Scientist: The target is an ester cyclase from Caldilineaceae, possibly a single domain of it: MSIERTRTVMNRYWSADHGDVSMLADDVVFTLMPTGQESHGPEAVLNTLNEFYRAAFDAGVEPRMTIFDDGHAVFEGTFVGRHVGEFAGIPATGKTVHVPICIIYDVEDEQIKRARVYFELPVLMQQLTATTLPV

The starting antibody Fv, numbered sequentially along each chain, is: VH: EVQLVESGGGLVKPGGSLKLSCAASGFTFSDEWMSWVRQSPEKRLEWVAEVLPDGVNTYYPDTLTGRFTISRDNAKNTLYLEMTSLRSEDTAMYYCASGKGGFDYWGQGTLVTVSA VL: DIVMTQSPSSLAVSVGEKVTMSCRSSQSFVFPFGPGNPVAWFQQKPGQSPKMLIYWVSKRHSGVPDRFTGSGSGTDFTLTISSVQAEDLAVYYCKQSLVPITFGGGTKLEIK

In silico complex, binder last:
């Protein structure tokens, strides 16, 4: 996979509607690195994404940087959203969260084969449970 | 049919206080996120306060924190806004709105005029 | 606070014409897989309360005619009316839903 072909696959993925998962490999695995949770296959990946971006949080990502190499991509940004549904046993609070994220993608045969999602879960949990103004 | 009916507006002097009410019907009030939104004479919309269904989680813009208090009585299907230390810039039409930050439904508004 | 900037402040068109108005946010939000950030559009007819037209950038609220279309990503969002009708005379507001919730300054649509 060339850098330019990797960039094309990733730009298509990042701009796609949630319903278009054609760039995900049939055996794709997304791993939530703080917990070790794996989502296997495009349907499971889509369900996980909908959980974070629509069901538990009404959220998007503020991009900071992308890096491309032959068959690999890195996305760095901030997960930004409102806590609108149950997450980790915590009912909706309405709090706005800002959580730095970094995602490493492996791309083979014009498809995403793996993603490893890094963030600090304690940072998210502190923002959901804090009762005082940030200092 | 969803209905939101605001009341309690009027003329008040600077530094004064006022409590607005919003009577809700046509939906399960205790399940809904509720907000107050105001519209200035210049037609600018400004979010004022939000309360979640539990009546505990409340949110305000920083400029209004400490002066305005949102509350709800789920048994009476009623939303409240208590305003204190009123200023001329608080003159606006105050709307009650429902929905998770979406403001799917709005009342007709109640006018608050702060003038010497 | 996220500032929502609308343009133009007003415009006038004839019935049947296409209208496009814009809303720009001071903070970029990209849902990496399409619309999903918390941008909504409201219509306020003269003497009425605002009514929701569009939520999640592009989803029409119940009962909203197909001629209303929302689009955009990142910082730039648009509301398009494909064939303006006389009843579309209103002020249109965009809004983002992160706390503190903020509205754009509005675009006044007049019918010639």
């Amino acid at each position: 996979m060339s850098i330019e072909r990797t960039r094309t696959v990733m730009n298509r993925y990042w701009s796609a509607d949630h319903g278009d998962v054609s760039m995900l490999a049939d055996d794709v695995v997304f791993t939530l690195m703080p917990t070790g949770q794996e989502s296997h296959g495009p349907e499971a990946v889509l369900n996980t994404l909908n959980e974070f971006y629509r069901a538990a949080f009404d959220a998007g990502v503020e991009p900071r940087m992308t890096i491309f190499d032959d068959g690999h991509a890195v996305f760095e940004g901030t997960f930004v959203g409102r806590h609108v549904g149950e997450f980790a046993g915590i009912p909706a609070t309405g709090k706005t969260v800002h959580v730095p994220i970094c995602i490493i993608y492996d791309v083979e045969d014009e498809q995403i084969k793996r993603a490893r999602v890094y963030f600090e879960l304690p940072v998210l949990m502190q923002q959901l449970t804090a009762t005082t103004l940030p200092v | 049919e969803v209905q939101l009916v605001e009341s309690g507006g009027g003329l008040v002097k600077p530094g004064g206080s006022l409590k607005l009410s919003c009577a809700a019907s046509g939906f399960t009030f205790s399940d809904e996120w509720m907000s107050w939104v105001r519209q200035s004479p210049e037609k600018r919309l400004e979010w004022v306060a939000e309360v979640l269904p539990d009546g505990v989680n409340t949110y305000y813009p920083d400029t209004l924190t400490g002066r305005f208090t949102i509350s709800r009585d789920n048994a009476k299907n009623t939303l409240y806004l208590e305003m204190t230390s009123l200023r001329s810039e608080d003159t606006a039409m105050y709307y009650c709105a429902s929905g998770k930050g979406g403001f799917d439904y709005w009342g007709q508004g109640t006018l608050v005029t702060v003038s010497a | 606070d996220i500032v929502m900037t609308q343009s133009p402040s007003s415009l006038a068109v004839s019935v049947g014409e296409k209208v496009t108005m814009s809303c720009r946010s001071s903070q970029s939000f990209v849902f990496p897989f399409g619309p999903g950030n918390p941008v909504a559009w409201f219509q306020q007819k003269p003497g009425q309360s605002p009514k929701m037209l569009i939520y999640w950038v592009s989803k029409r609220h119940s009962g909203v005619p197909d001629r209303f279309t929302g689009s955009g990503s990142g910082t730039d969002f648009t509301l398009t009316i494909s064939s303006v009708q006389a009843e579309d005379l209103a002020v249109y507001y965009c809004k983002q839903s992160l706390v503190p919730i903020t509205f754009g300054g509005g675009t006044k649509l007049e019918i010639k």

All structures and binding outcomes here come from computational prediction, not from measurement.

Were the binder to carry light-chain F33L, in CDR-L1, how would it fare?

Colleague: Likely better than the starting design. The phenylalanine rests against target Y13 and L49. Leucine keeps L49, trades Y13 for Y53, and hydrogen-bonds through its backbone to target H18. A smaller hydrophobic side chain may let the loop settle more comfortably. This mutant becomes the baseline.

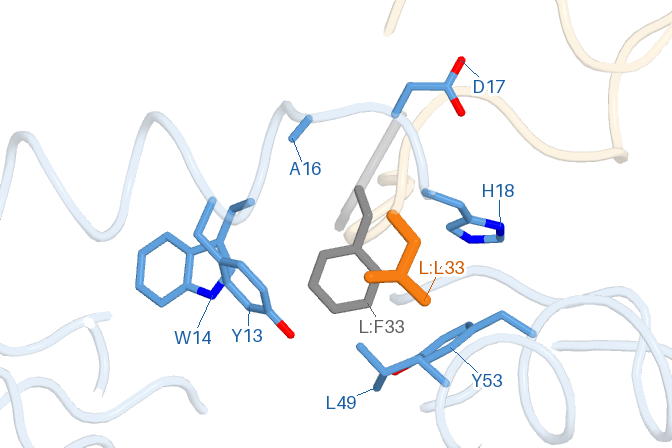
Light-chain F33L, with the old side chain gray, the new one orange, and target residues including Y13, H18, L49 and Y53 blue. Only one of the repeated predictions is pictured each time, with dashes for its possible hydrogen bonds; the text follows the consensus of the predictions, so the two can differ.

Scientist: Tell me whether light-chain P35L, in the same loop, affects binding.

Colleague: It seems to: predicted binding improves greatly. Proline offers only a backbone hydrogen bond to target R54, while leucine lies against L46, L49 and R54, probably covering a hydrophobic helical surface that proline cannot reach. Light-chain L33 loses its backbone-to-backbone bond with target H18 but gains M23 and L46, and light-chain F31 meets target G60. The edit is carried forward.

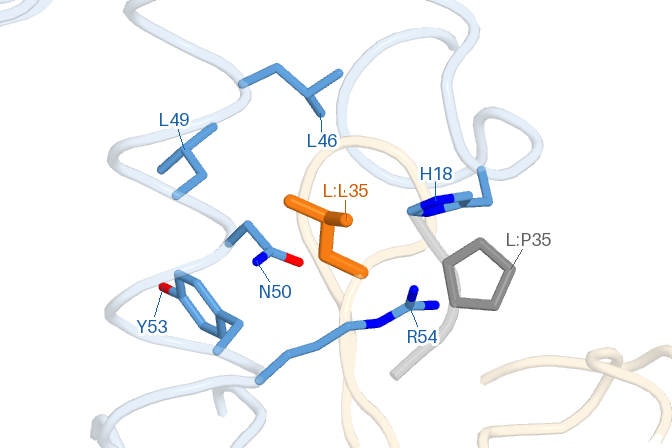
Light-chain P35L near target L46, L49 and R54, with the old binder laid onto the new pose.

Scientist: Does heavy-chain K100I, in CDR-H3, damage the interface?

Colleague: Yes, binding likely suffers badly. The lysine hydrogen-bonds to the backbone of target V84, which an isoleucine side chain cannot do. That loss may matter, but the mutant has no reliably predicted position on the target, so its contacts are unknown. The baseline keeps K100.

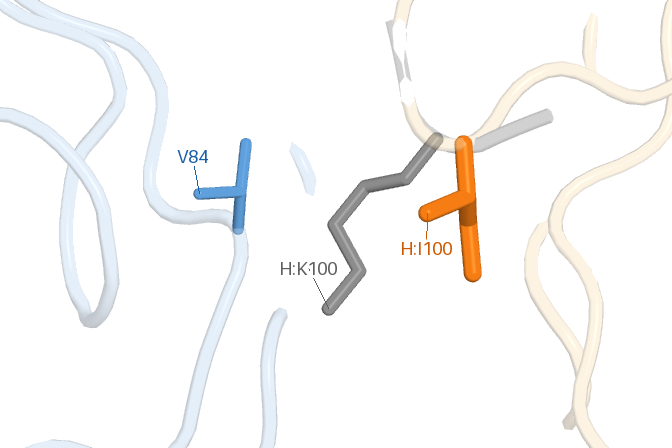
Heavy-chain K100I beside target V84, with the mutant laid onto the earlier design's pose.

Scientist: How would heavy-chain G101T change engagement with the target?

Colleague: It is predicted to weaken engagement sharply, again leaving no trustworthy docking. The glycine has no consistent target contact, so contacts don't explain this. CDR-H3 may need a shape that the branched threonine hinders. The glycine stays.

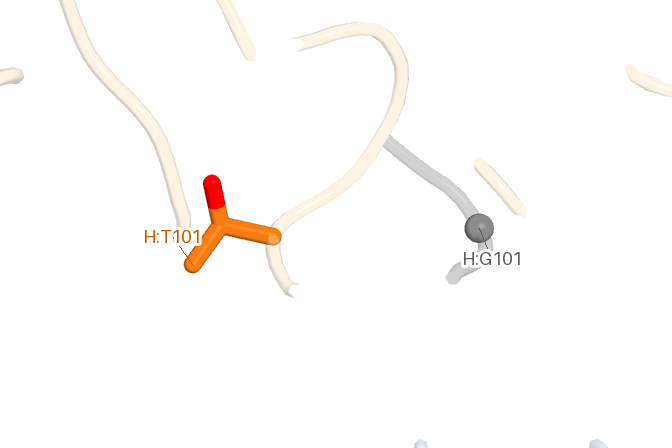
Heavy-chain G101T, laid onto the earlier design's pose, with no target residue close enough to draw.

Scientist: If we swap in heavy-chain E50T, in CDR-H2, does the binder hold on any differently?

Colleague: Yes, it is expected to lose much of its hold. The glutamate forms a salt bridge with target R82. Threonine, shorter and uncharged, makes no lasting contact, and the binder docks differently. The charge pair probably helps set the orientation, so E50 remains.

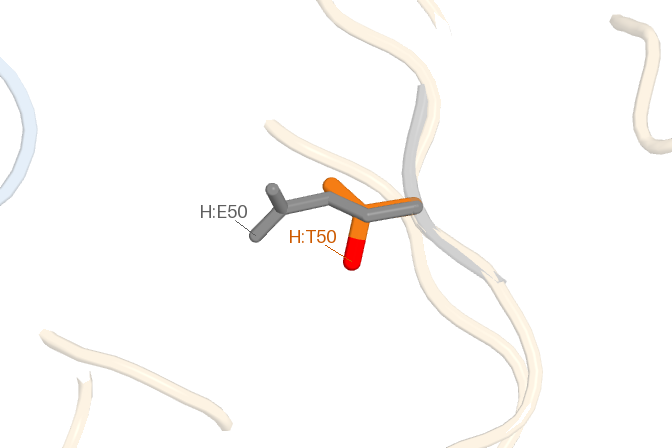
Heavy-chain E50T, with the old binder laid onto the new pose and no target residue close enough to draw.

Scientist: How would light-chain N37G, in CDR-L1, fare against the baseline?

Colleague: Likely better. Both residues only graze target D58 and A59, and the changes lie elsewhere. Light-chain L35 gains target Y53, light-chain P38 gains A59, and heavy-chain Y59 gains K95, while light-chain G34 loses a backbone hydrogen bond to R54. Glycine's freedom may help the loop seat its neighbours. This is the new baseline.

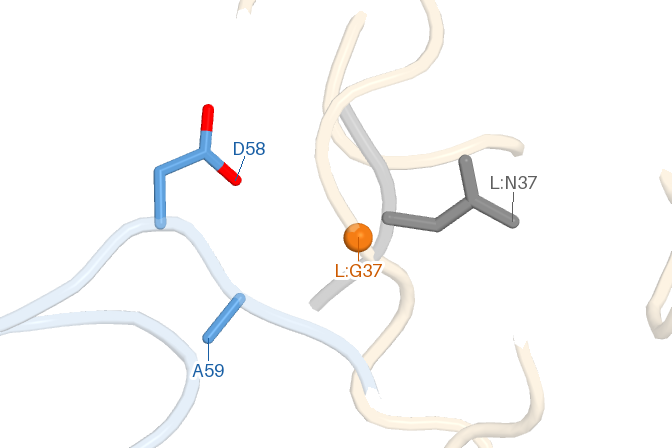
Light-chain N37G beside target D58 and A59.

Scientist: Do heavy-chain Y59R and light-chain G36R together affect binding?

Colleague: They seem to: predicted binding is far weaker, with no dependable placement on the target. The CDR-H2 tyrosine lies across target G94 and K95 and hydrogen-bonds to the backbones of T93 and K95. The CDR-L1 glycine skims target Y53, R54 and A59. Each arginine would bring bulk and positive charge near a positive target residue, but their effects can't be separated. Neither is kept.

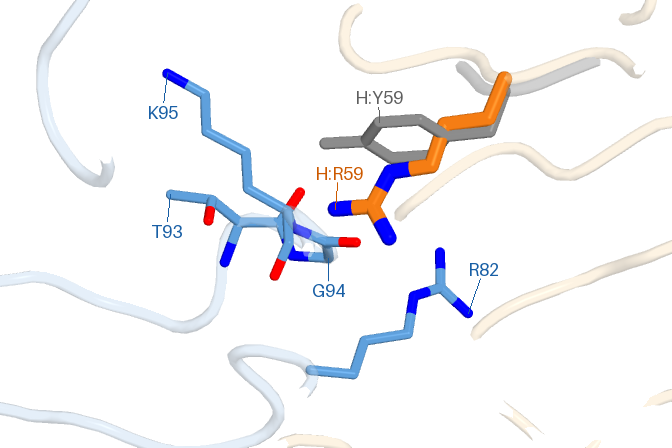
Heavy-chain Y59R near target R82, T93, G94 and K95, with the mutant laid onto the earlier design's pose.

Scientist: Is heavy-chain L52S, in CDR-H2, damaging to the interface?

Colleague: Yes, binding likely suffers greatly. Leucine covers target T93 and G94, whereas the small, polar serine makes no stable contact. Heavy-chain W33 also loses target V84, and light-chain L35 loses Y53 and its hydrogen bond to R54. That suggests the leucine's bulk steadies more than its own patch. The baseline is unchanged.

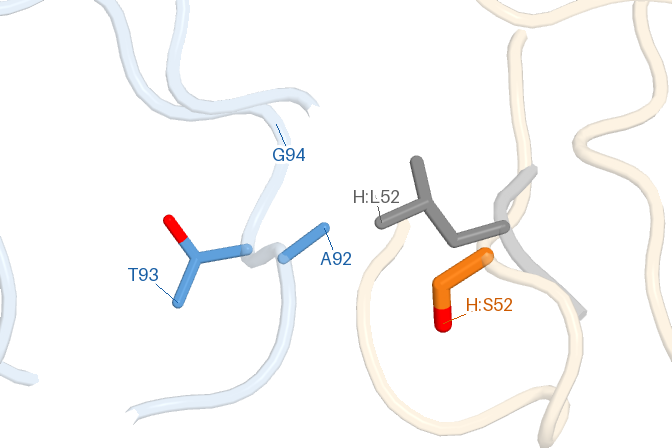
Heavy-chain L52S beside target A92, T93 and G94.

Scientist: What would light-chain L33K do to engagement?

Colleague: It is predicted to weaken it severely. The baseline leucine nestles among target Y13, V21, M23, L46 and L49, with backbone bonds to Y13 and G19. Lysine keeps only Y13 and L49 of that cluster, and its backbone bonds to H18 instead. Light-chain L35 gains target H18, but light-chain V30 loses its packing on W14 and V61, and light-chain P32 loses L49. A charge is presumably costly in such oily surroundings. Leucine stays.

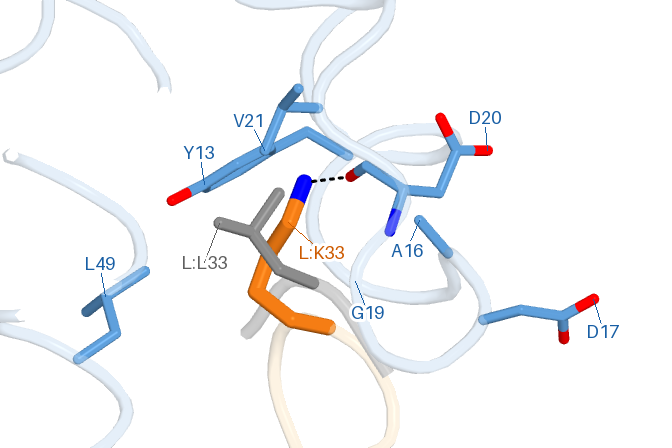
Light-chain L33K among target residues including Y13, G19, V21 and L49.

Scientist: With light-chain F31V and V99L swapped in, does the binder hold on differently?

Colleague: Yes, it is expected to hold on better. In CDR-L1, valine meets target Y53 where phenylalanine met G60. In CDR-L3, leucine does what valine did, leaning on target R82 and hydrogen-bonding through its backbone to T96. The smaller residue at 31 may fit better, or the longer one at 99 may cover R82 more fully, but neither can take the credit alone. Both enter the baseline.

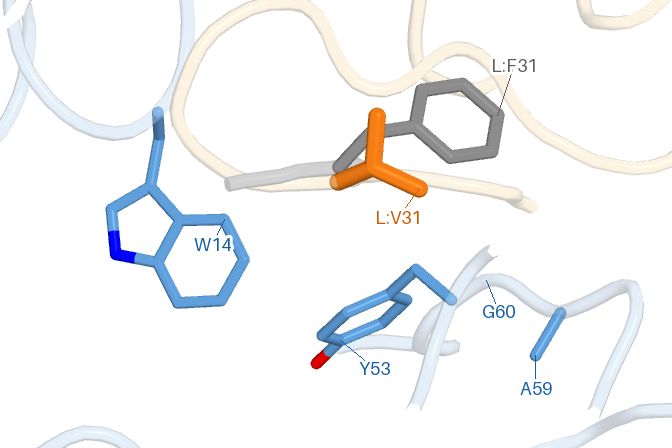
Light-chain F31V near target W14, Y53, A59 and G60.

Scientist: Were the binder to carry light-chain Q27I, how would it compare?

Colleague: Likely on par with the baseline. This CDR-L1 glutamine sits against target E62, and isoleucine only brushes it. The contact apparently contributes little. With no clear gain, Q27 stays.

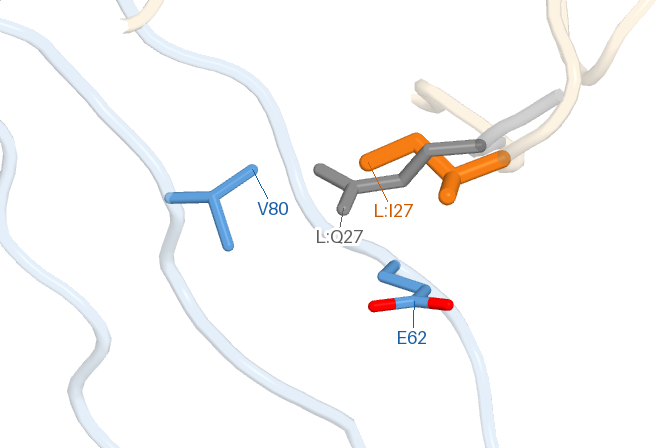
Light-chain Q27I near target E62 and V80.

Scientist: Tell me whether light-chain S28L with L35G affects binding.

Colleague: It seems to: modelled binding drops steeply. Leucine at 28 reaches target P63, which serine hardly meets. Glycine at 35 keeps the backbone bond to target R54 but gives up the side-chain contacts with L49, N50, Y53 and R54. Light-chain L33 gains a backbone bond to target G19, while light-chain L98 and L99 lose T96 and heavy-chain Y59 loses its packing on T93. Uncovering the helix is a plausible cause, though this mutant can't apportion the loss. Neither edit is kept.

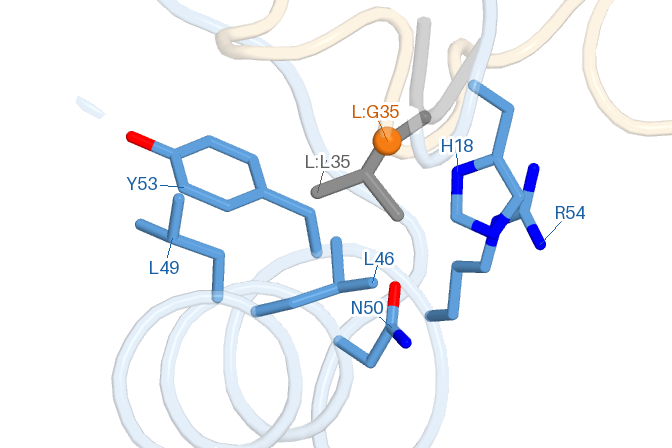
Light-chain L35G near target L46, L49, N50, Y53 and R54.

Scientist: Would light-chain V31N with L33F damage the interface?

Colleague: Yes, binding likely suffers. The polar asparagine gives up valine's snug contact with target Y53. Phenylalanine retains leucine's hydrophobic partners and adds target D20, V21 and L24, but loses the backbone bond to Y13. Light-chain V30 and L35 also lose packing on target V61 and N50 respectively, as does heavy-chain Y59 on K95. Either edit could be responsible, although the result agrees with the earlier preference for leucine at 33. The baseline stands.

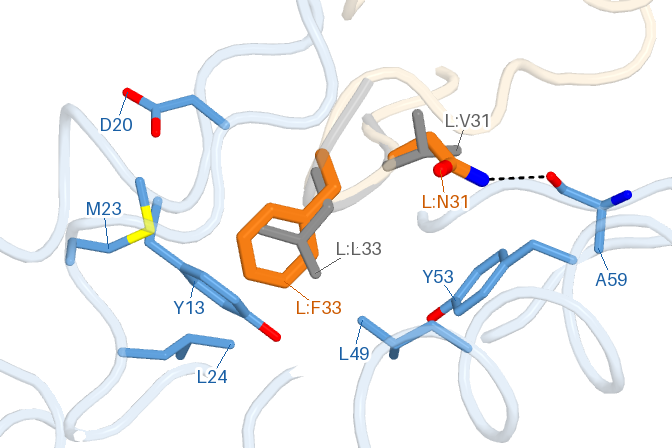
Light-chain L33F and V31N near target residues including Y13, M23, L24, L49 and Y53.

Scientist: How would light-chain S97A, in CDR-L3, change engagement?

Colleague: Predicted engagement is essentially unchanged. Serine and alanine both sit just at the fringe of target D58 and R82, so the hydroxyl seems to add little. S97 is retained.

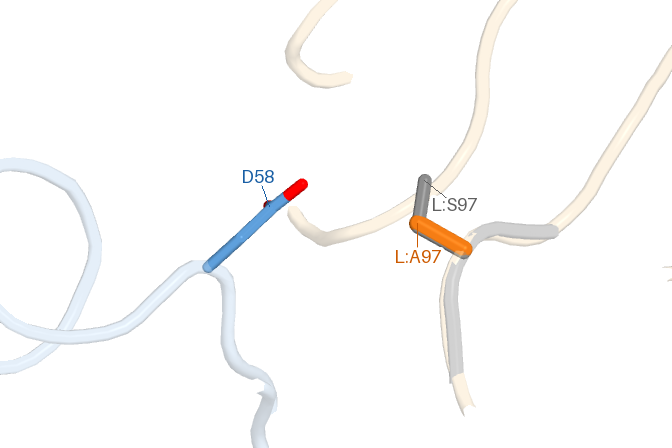
Light-chain S97A beside target D58.

Scientist: If we swap in light-chain G34N, is the hold any different?

Colleague: Not really; it is predicted to be about the same. Glycine makes a backbone-to-backbone bond with target A16, whereas asparagine touches and hydrogen-bonds to H18. Meanwhile light-chain L33 loses target L46 and L49, and light-chain L35 loses N50. The gains and losses may cancel. The baseline keeps glycine.

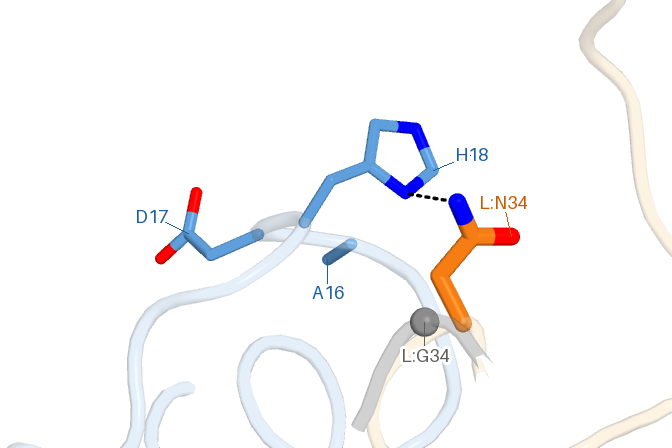
Light-chain G34N beside target A16, D17 and H18.

Scientist: How would light-chain L35G fare on its own?

Colleague: Likely worse than the baseline. Leucine's contacts with target L49, N50, Y53 and R54 vanish, along with its backbone bond to R54, and glycine merely grazes A16. Light-chain G34 also loses its bond to target A16. This isolates a cost of removing the side chain, though a smaller one than with S28L alongside, so that edit may have added harm. L35 stays.

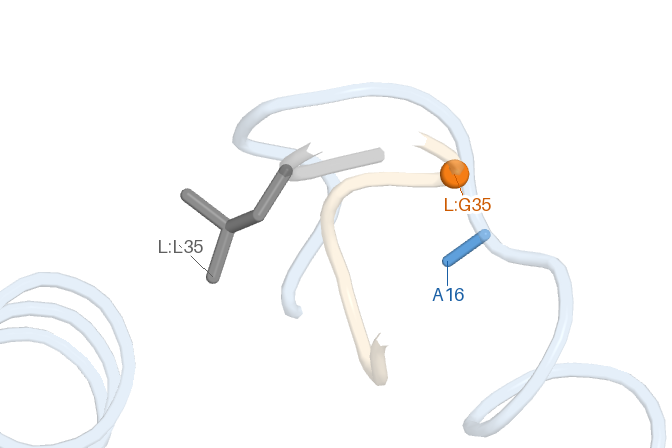
Light-chain L35G near target A16, with the old binder laid onto the new pose.

Scientist: Do light-chain V30Y and L35Q together affect binding?

Colleague: They seem to: predicted binding weakens. Tyrosine keeps the backbone bond to target V61 and the contact with P63, but loses valine's packing against W14 and V61. Glutamine retains only target L49. Light-chain K59 also comes close to the like-charged target R54, and heavy-chain Y59 loses its packing on T93. Tyrosine may be too large or glutamine too polar; the pair doesn't reveal which. Neither is carried forward.

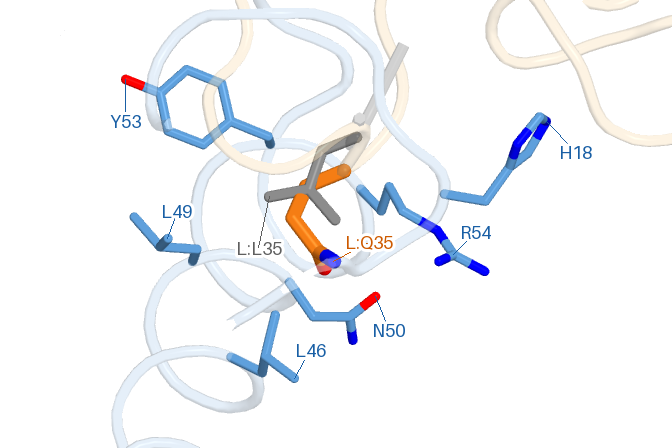
Light-chain L35Q near target L46, L49, N50, Y53 and R54.

Scientist: Which design comes out best overall?

Colleague: The one with light-chain F31V, F33L, P35L, N37G and V99L, and an unchanged heavy chain. It is predicted to bind far better than the starting design, with a confidently modelled interface: VH: EVQLVESGGGLVKPGGSLKLSCAASGFTFSDEWMSWVRQSPEKRLEWVAEVLPDGVNTYYPDTLTGRFTISRDNAKNTLYLEMTSLRSEDTAMYYCASGKGGFDYWGQGTLVTVSA VL: DIVMTQSPSSLAVSVGEKVTMSCRSSQSFVVPLGLGGPVAWFQQKPGQSPKMLIYWVSKRHSGVPDRFTGSGSGTDFTLTISSVQAEDLAVYYCKQSLLPITFGGGTKLEIK

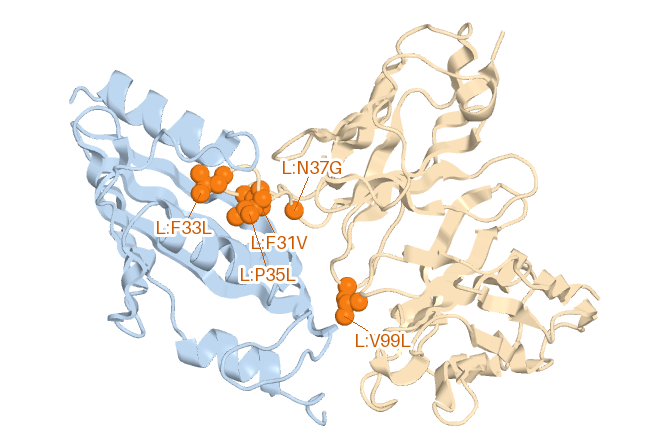
The final complex, with the target pale blue, the binder pale orange, and side chains that differ from the start as orange spheres.

Scientist: So what does this target want from a binder?

Colleague: The predictions favor a CDR-L1 that lays aliphatic side chains on the hydrophobic surface around target Y13, W14, M23, L46, L49 and Y53. That means leucine at light-chain 33 and 35, with glycine at 37, probably for flexibility. Valines at light-chain 30 and 31 and leucine at 99 fit too, though the evidence for them comes only from paired edits. Light-chain 27, 34 and 97 tolerate the substitutions tried.

On the heavy chain, they favor keeping the acidic E50 opposite target R82, the hydrophobic L52 on T93 and G94, K100 bonded to the V84 backbone, and glycine at 101. Heavy-chain Y59 also looks worth keeping, though it is never changed alone.

They disfavor a charge or an aromatic ring at light-chain 33, stripping the side chain from light-chain 35, pairing arginines at heavy-chain 59 and light-chain 36, and giving up the heavy chain's salt bridge, hydrogen bond or hydrophobic bulk.